# Nanobody substitutions against a Sphaerisporangium nuclear transport factor 2 family protein

The target is a nuclear transport factor 2 family protein from Sphaerisporangium.

Target sequence: MDVIERYFQVAQRQDHEGVAACFSEDGVVVDEGRAYRGRPEIQGWREATAGTWTYTVTVLDTEHLGGQEYKAHTLVRGDFPGGEVKLTFRFTLRDGLIARLHIGEQP

Starting nanobody, numbered sequentially along the chain: DVQLVESGGGLVQPGGSLRLSCAASGDVSSINVLGWYRQAPGKQRELVATISNSGGLNYADSVKGRFTISRDNAKNTVYLQMNSLRPEDTAVYYCNAMKFYLRGPPILYWGQGTLVTVSS

Co-folded model of the target and the binder:
Amino acid sequence: MDVIERYFQVAQRQDHEGVAACFSEDGVVVDEGRAYRGRPEIQGWREATAGTWTYTVTVLDTEHLGGQEYKAHTLVRGDFPGGEVKLTFRFTLRDGLIARLHIGEQP
Amino acid sequence: DVQLVESGGGLVQPGGSLRLSCAASGDVSSINVLGWYRQAPGKQRELVATISNSGGLNYADSVKGRFTISRDNAKNTVYLQMNSLRPEDTAVYYCNAMKFYLRGPPILYWGQGTLVTVSS
Repeated sequence: MDVIERYFQVAQRQDHEGVAACFSEDGVVVDEGRAYRGRPEIQGWREATAGTWTYTVTVLDTEHLGGQEYKAHTLVRGDFPGGEVKLTFRFTLRDGLIARLHIGEQP
Repeated sequence: DVQLVESGGGLVQPGGSLRLSCAASGDVSSINVLGWYRQAPGKQRELVATISNSGGLNYADSVKGRFTISRDNAKNTVYLQMNSLRPEDTAVYYCNAMKFYLRGPPILYWGQGTLVTVSS
């Protein structure tokens, strides 16, 4: 199982430590311009209950962008206004782990 | 930053129609949901209709079958076609844009509002 598949599996199970373990030790998540650096911060990002919504994430397809770059197109459904949105997850891999994950449209 | 500018409000008789427009500008590529809310005097602001970047639509029960939300992606403009208007539709209508965050609170942007009055 590649690490991108594992990321979505453990995220769906709310295995926050498992999500952090998908990243390199110096890995980073960028979620709407805010960066979480290193496994402890990434785990904290997953453990946060700051959202007001309950939702699920479905991977629609994954695309190899070249090199170690991958993009997953997802559909998020939940109890937020509109009920569903498309989000893009862009992964940069290094040594079989995630070095960088950018969520949402890049500037 | 996202700016929202509404237009199309006014005075209309019961049974009439209006079309509201909301032009979005600024950092619009990150917007996941566009929509309309309304607030009548003495009431809380309520959702009227939304359209997501997936094409998903949502309507308040009170407006289903009478109101239609649509958008023009090239113009970053969302529309609300309001038909069979009733006096209880009288409200200030606000355009809303939402940036959705997976693990954080969403960011909401609001227009200044446009008044719709349905009266004889």

All structures and binding effects here are model predictions, and experiments might show something different.

## S52→R/F100→Y

What happens with S52→R in CDR2 and F100→Y in CDR3?

Computed binding goes down sharply, so the starting design remains the current lead. There, S52 hydrogen-bonds to the backbone of target E84, and F100 nestles among target W53, V76, F80, V85 and L87. A bulky arginine or a hydroxyl in that greasy patch could be disruptive, but the variant cannot be placed reliably enough to tell.

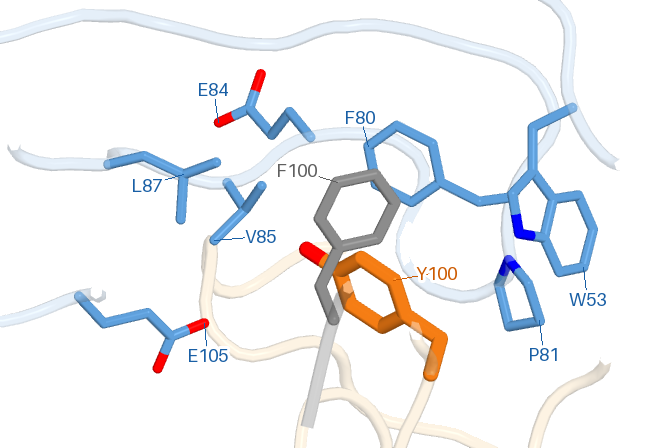
F100→Y, with the old side chain in gray, the new one in orange and target residues, including W53, F80, V85 and L87, in blue. Throughout, dashed lines are the polar contacts of just the one model drawn; the description keeps to bonds found in a majority of the models.

## S54→P/Y101→E

How does the nanobody respond to S54→P in CDR2 and Y101→E in CDR3?

Predicted affinity is far lower, and the variant has no dependable binding position. In the current lead, S54 hydrogen-bonds to target E84 and Y101 rests against target E32. Proline lacks serine's hydroxyl and glutamate would put one acid beside another, so either could be responsible.

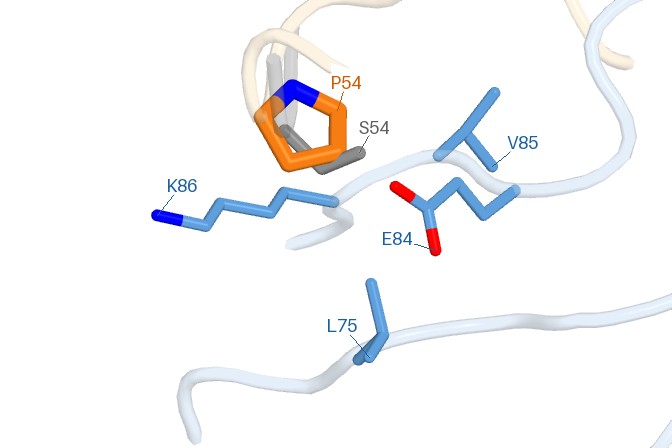
S54→P beside target E84, V85 and K86.

## V33→I/G56→R

What comes of V33→I in CDR1 together with G56→R in CDR2?

The modelled interaction gets much stronger, and this variant becomes the current lead. Where V33 touched target G82, the longer I33 reaches the hydrophobic F80 and V85. G56 only grazed target E84, whereas R56 forms a salt bridge with it, despite lying near the target's positive R77. The binder's R103 also gains a backbone hydrogen bond to target D31. Both substitutions plausibly help, though their shares are unknown.

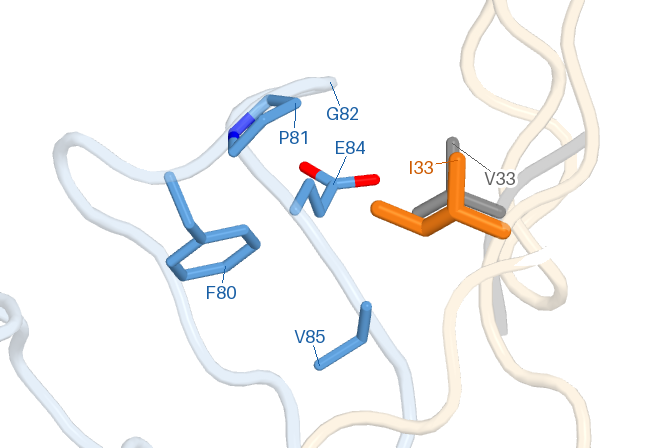
V33→I near target F80, G82 and V85.

## N53→W/P105→Y

What do two aromatics, N53→W in CDR2 and P105→Y in CDR3, do?

Predicted binding is greatly reduced, and the current lead stays. N53 hydrogen-bonds to the backbone of target K86, while P105 just brushes target R34. The variant's placement is too uncertain to read, but tryptophan may crowd the target strand, or losing proline may loosen CDR3.

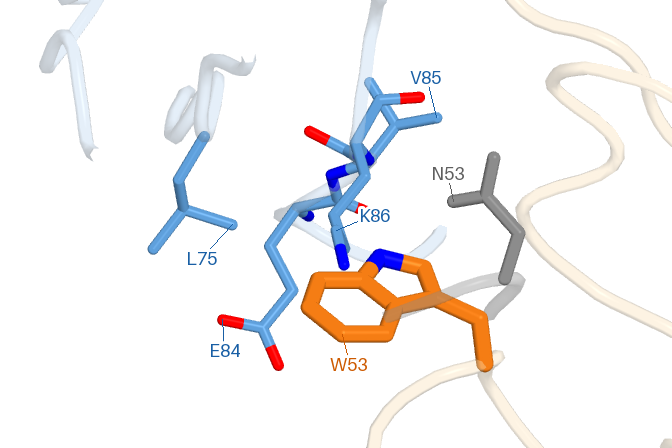
N53→W next to target E84, V85 and K86.

## Y101→G

What is the effect of Y101→G in CDR3?

Computed binding goes down, so the tyrosine is kept. Its ring lies against target D31, E32 and R34, while glycine makes only glancing contact with E32 and W53. The binder's R103 also shifts, gaining a hydrogen bond to target Y36 but losing its backbone bond to D31. The ring probably both covers target surface and steadies the loop.

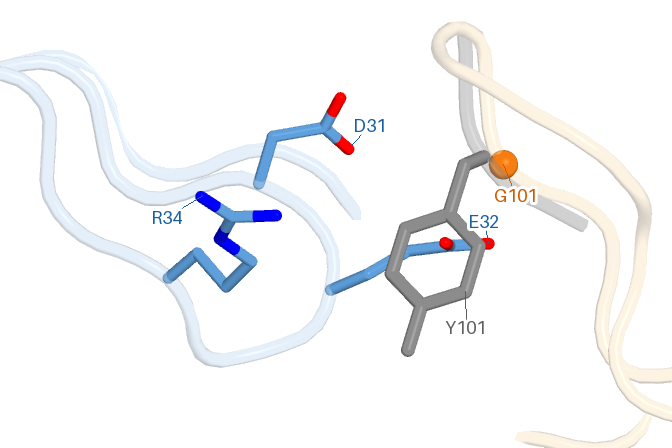
Y101→G alongside target D31, E32 and R34.

## L102→R/R103→D

How do the neighboring CDR3 substitutions L102→R and R103→D fare?

The pair is predicted to destabilize the complex severely and is dropped. L102 sits among target W45, Y55, F89 and I103, with its backbone hydrogen-bonded to D31 and Y55. R102 instead meets only W45 and T49. R103 touched target W45 and R46 and bonded to D31, but D103 holds no lasting contact. A charge is likely a poor match for leucine's hydrophobic pocket, although the aspartate may contribute too.

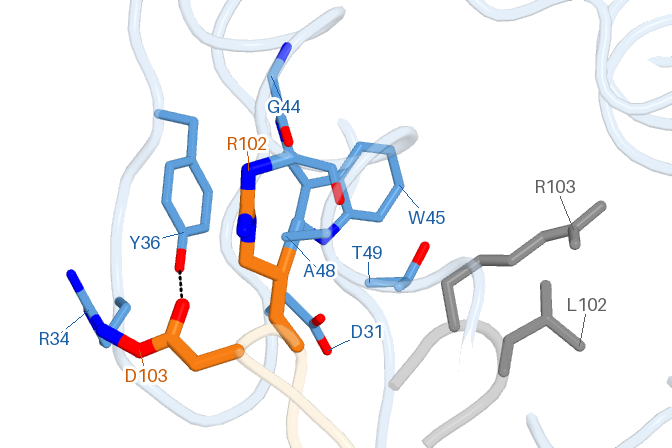
L102→R/R103→D near target D31, W45 and T49, with the old binder laid onto the new pose.

## S54→N

What does S54→N do in CDR2?

The modelled interaction gets weaker, and serine stays. Asparagine keeps the hydrogen bond to target E84 and the contact with K86, so its own contacts do not explain the loss. Elsewhere, binder N32 leaves target V85 and binder T50 meets G82, suggesting that the larger side chain nudges the nanobody.

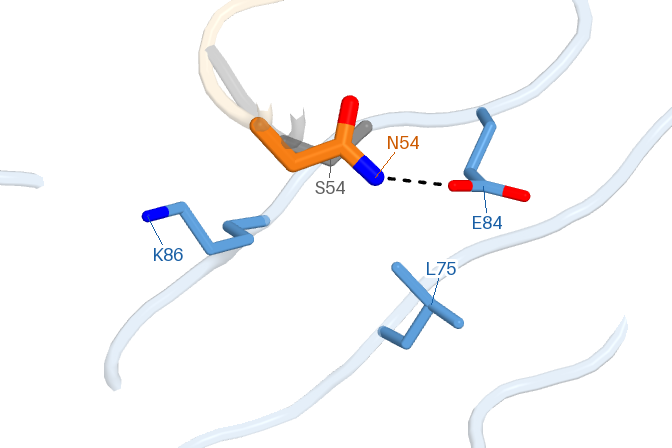
S54→N with target L75, E84 and K86.

## S29→A/I33→Y

What follows from S29→A and I33→Y, both in CDR1?

Predicted affinity is much lower than for the current lead. Residue 29 skims target E105 as either serine or alanine. The clearer change is at 33, where tyrosine touches target P81 in place of F80 and V85, perhaps because its ring cannot fit where isoleucine does.

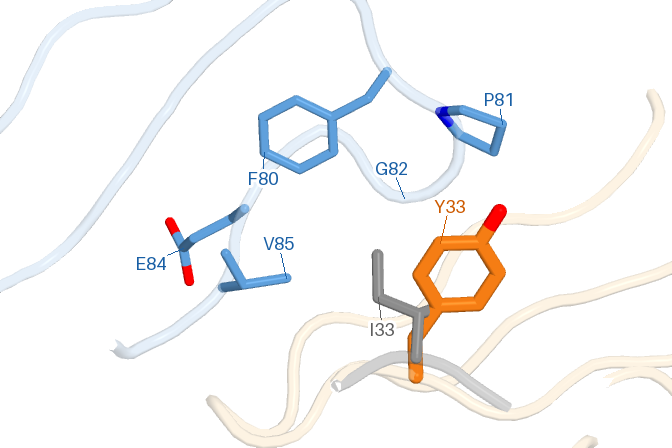
I33→Y near target F80, P81 and V85.

## I33→V/L102→Q

What happens when I33→V in CDR1 accompanies L102→Q in CDR3?

Computed binding goes down steeply, and neither is adopted. V33 falls back from target F80 and V85 to G82. Q102 retains only target F89 from leucine's pocket and loses the backbone hydrogen bonds to D31 and Y55. Both substitutions give up hydrophobic contact, which probably outweighs the new hydrogen bonds from binder N58 to target G82 and from binder R103 to target Y36.

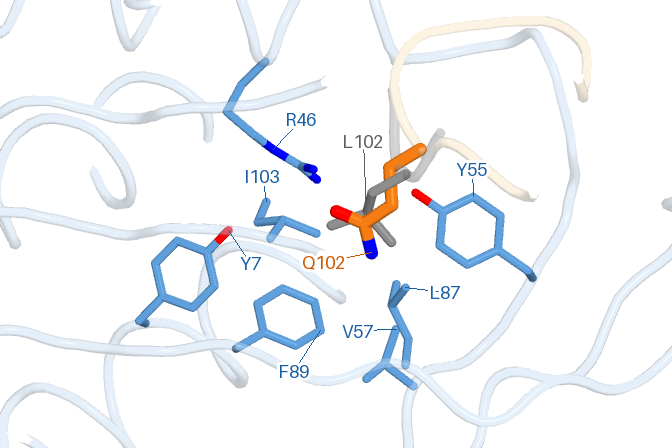
L102→Q among target Y55, L87, F89 and I103.

## N32→H/M98→F

How does N32→H in CDR1 combine with M98→F in CDR3?

Predicted binding is improved, making this the current lead. H32 keeps asparagine's contact with target V85 and adds a hydrogen bond to E32. M98 scarcely reached target F80 and P81, but F98 presses against both and against W53, an aromatic-rich surface that should suit a phenyl ring. The backbone of binder P105 also gains a hydrogen bond to target R34. Either substitution, or both, could account for the gain.

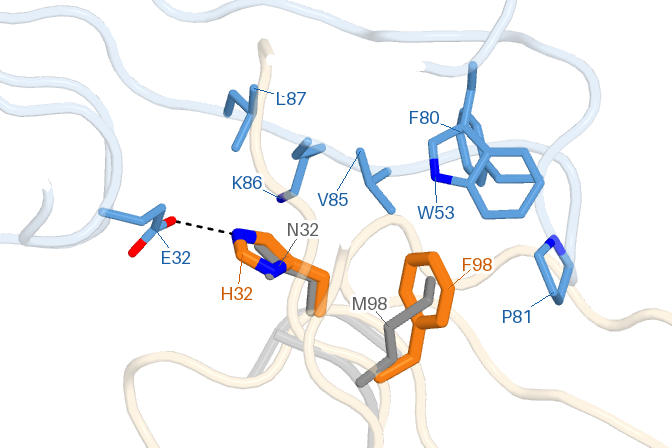
N32→H/M98→F with target E32, W53, F80, P81 and V85.

## P106→F

What does P106→F in CDR3 change?

The modelled interaction gets far weaker, so proline is retained. Both side chains touch target W53, and the contacts hardly explain so large a drop. Binder Y101 loses target D31, and binder R103 loses its hydrogen bond to the backbone of target R46, hinting that proline's rigidity helps shape the loop.

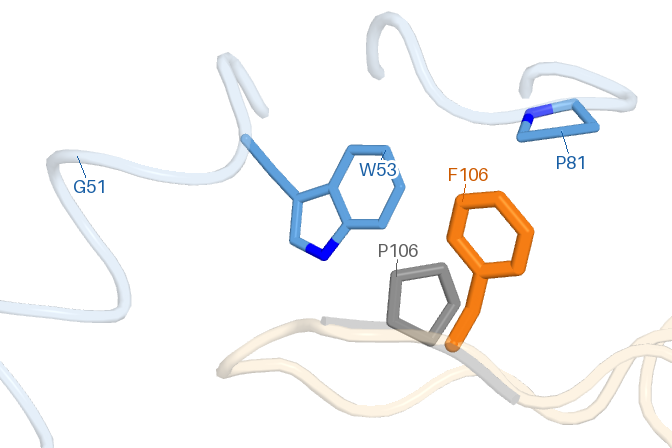
P106→F beside target G51, W53 and P81.

## S52→I/F100→L

How do S52→I in CDR2 and F100→L in CDR3 compare with the current lead?

Predicted affinity is markedly lower. I52 touches target E84 but cannot make serine's hydrogen bond to its backbone, and binder S54 loses hold of E84 as well. L100 keeps target W53 and F80 while giving up Y55, V76, V85 and L87. Leucine seems too small for this patch, though the lost CDR2 bonds may matter as much.

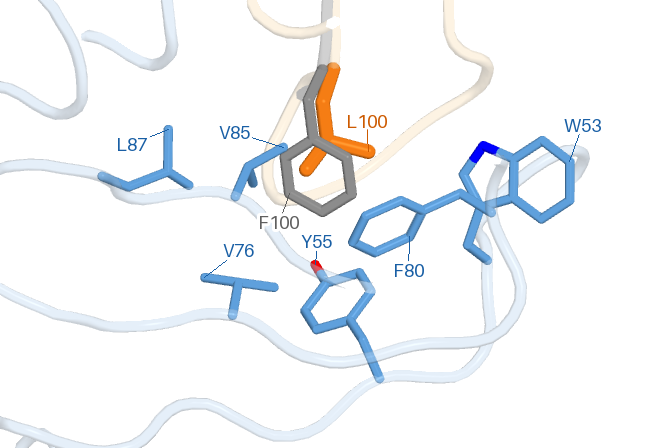
L100 replacing F100 among target W53, Y55, V76, F80, V85 and L87.

## S29→R

What is the result of S29→R in CDR1?

Predicted binding is essentially unchanged, and the current lead keeps its serine. S29 lightly touches target E105, and arginine merely brushes E105, Q106 and P107. No salt bridge forms, perhaps because the end of the target chain is exposed and mobile.

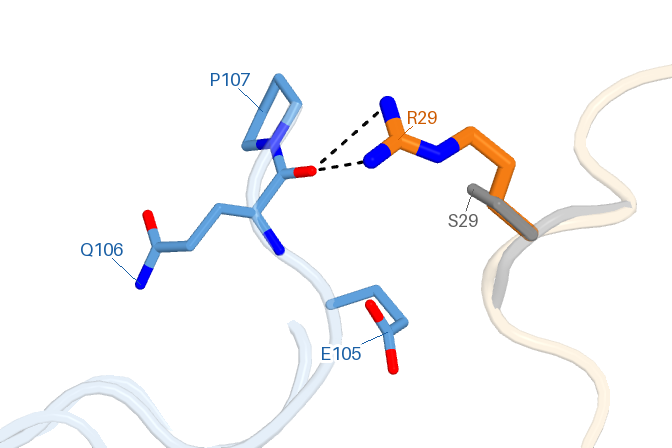
S29→R near target E105, Q106 and P107.

## L102→V/R103→D

What about L102→V paired with R103→D in CDR3?

Computed binding goes down, and the variant is set aside. The shorter V102 touches target W45 and I103 and bonds to T49 through its backbone, but loses Y55, F89 and the backbone bond to D31. D103 hydrogen-bonds to target Y36, yet also loses its bond to D31 and puts a negative charge near that acid. An underfilled pocket and charge repulsion may both play a part.

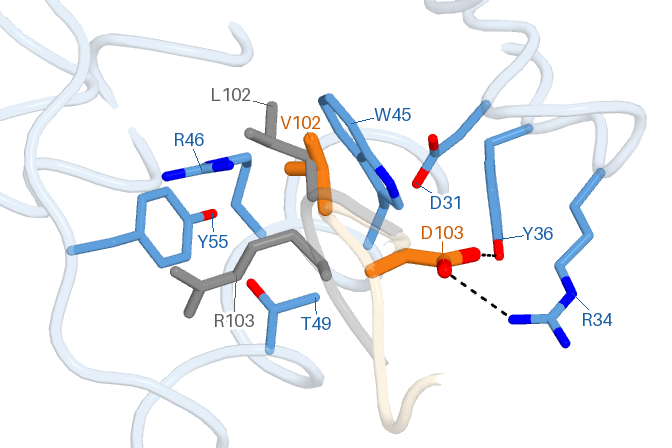
L102→V/R103→D with target D31, Y36, W45, T49 and Y55.

## I33→L/S52→Y

Where do I33→L in CDR1 and S52→Y in CDR2 take the design?

They are predicted to destabilize the complex greatly, and no trustworthy arrangement emerges. In the current lead, I33 fits against target F80 and V85, and S52 bonds to the backbone of E84. Every variant replacing S52 with something larger has lost ground, which suggests limited room, but each has carried a second substitution.

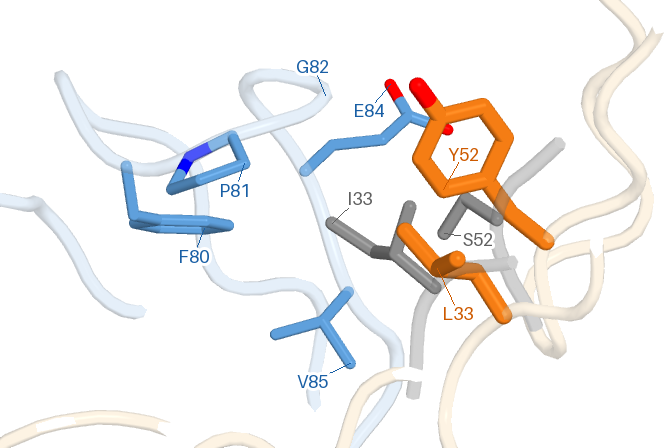
I33→L/S52→Y near target F80, E84 and V85.

## F98→Y/Y101→M

What do F98→Y and Y101→M do within CDR3?

The modelled interaction gets weaker, leaving the current lead in place. Y98 hydrogen-bonds to target W53 and keeps P81 but loses F80. M101 keeps target E32 and R34 but loses D31. Binder K99 gains a salt bridge to target E32, while binder L102, G104 and P105 lose backbone hydrogen bonds to target D31, T52 and R34, respectively. The new polar contacts apparently cannot offset a less well seated loop.

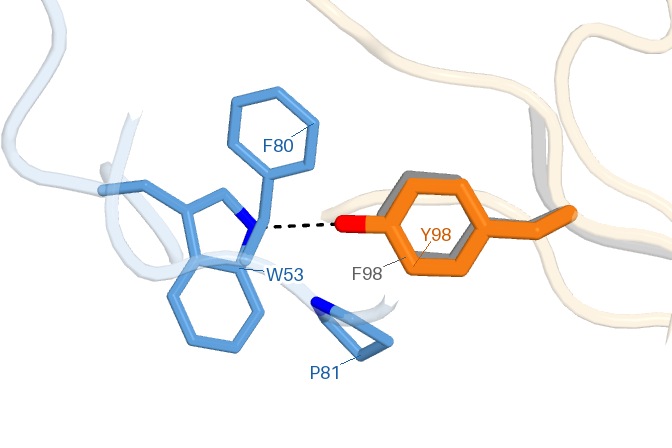
F98→Y against target W53, F80 and P81.

## R103→G

How does R103→G in CDR3 turn out?

Predicted affinity is higher, and the variant becomes the current lead. Arginine lay along target W45, R46 and T52 and bonded to the backbone of R46 and A48, but its charge sat close to that of R46. Glycine keeps only the backbone hydrogen bond to target D31. Elsewhere, binder S29 gains a hydrogen bond to target E105, and binder G104 loses one to T52. Glycine may relieve repulsion or loop strain while preserving the D31 bond, which both D103 variants lost.

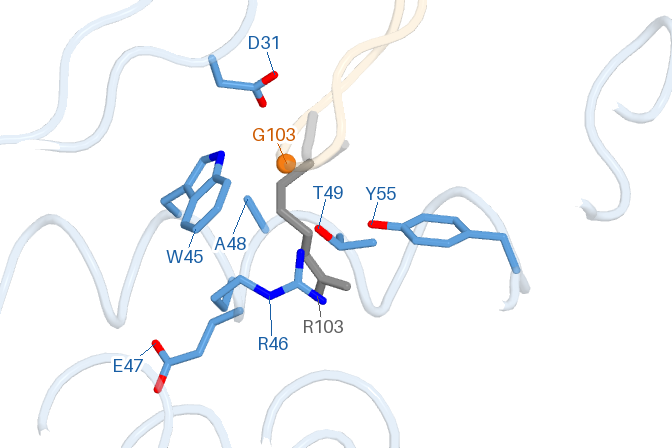
R103→G near target D31, W45 and R46.

## The overall best design

Which design comes out on top?

It carries N32→H/V33→I/G56→R/M98→F/R103→G. Its predicted affinity is far higher than the starting nanobody's, and its interface is modelled with confidence.

Final sequence: DVQLVESGGGLVQPGGSLRLSCAASGDVSSIHILGWYRQAPGKQRELVATISNSGRLNYADSVKGRFTISRDNAKNTVYLQMNSLRPEDTAVYYCNAFKFYLGGPPILYWGQGTLVTVSS

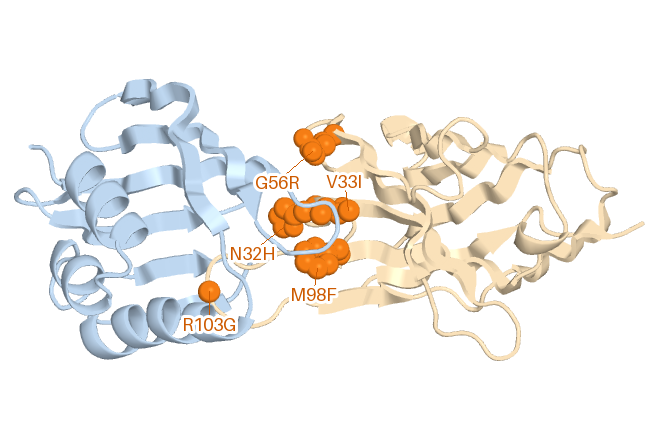
The whole final complex, with the target in pale blue, the binder in pale orange and side chains that differ from the start as orange spheres.

## What the target wants

What do the predictions favor in a binder?

They favor a hydrophobic center: binder F100 against target Y55, V76, F80, V85 and L87, L102 in the pocket of W45, Y55, L87, F89 and I103, F98 against W53, F80 and P81, and I33 against F80 and V85. Variants with smaller or more polar residues at these positions rank lower, though always with a second substitution present.

Around that center, they favor small polar side chains at binder 52 to 54 to bond with the target strand at E84 and K86, R56 to pair with target E84, and H32 to bond with target E32. Single substitutions support keeping binder S54, Y101 and P106 and using glycine at 103, with the CDR3 backbone bonded to target D31. Position 29 accepts serine or arginine.

The predictions discourage bulk at binder 52 to 54, charged or polar side chains at 102, arginine at 103 beside target R46 and, less certainly, acids near target D31 and E32.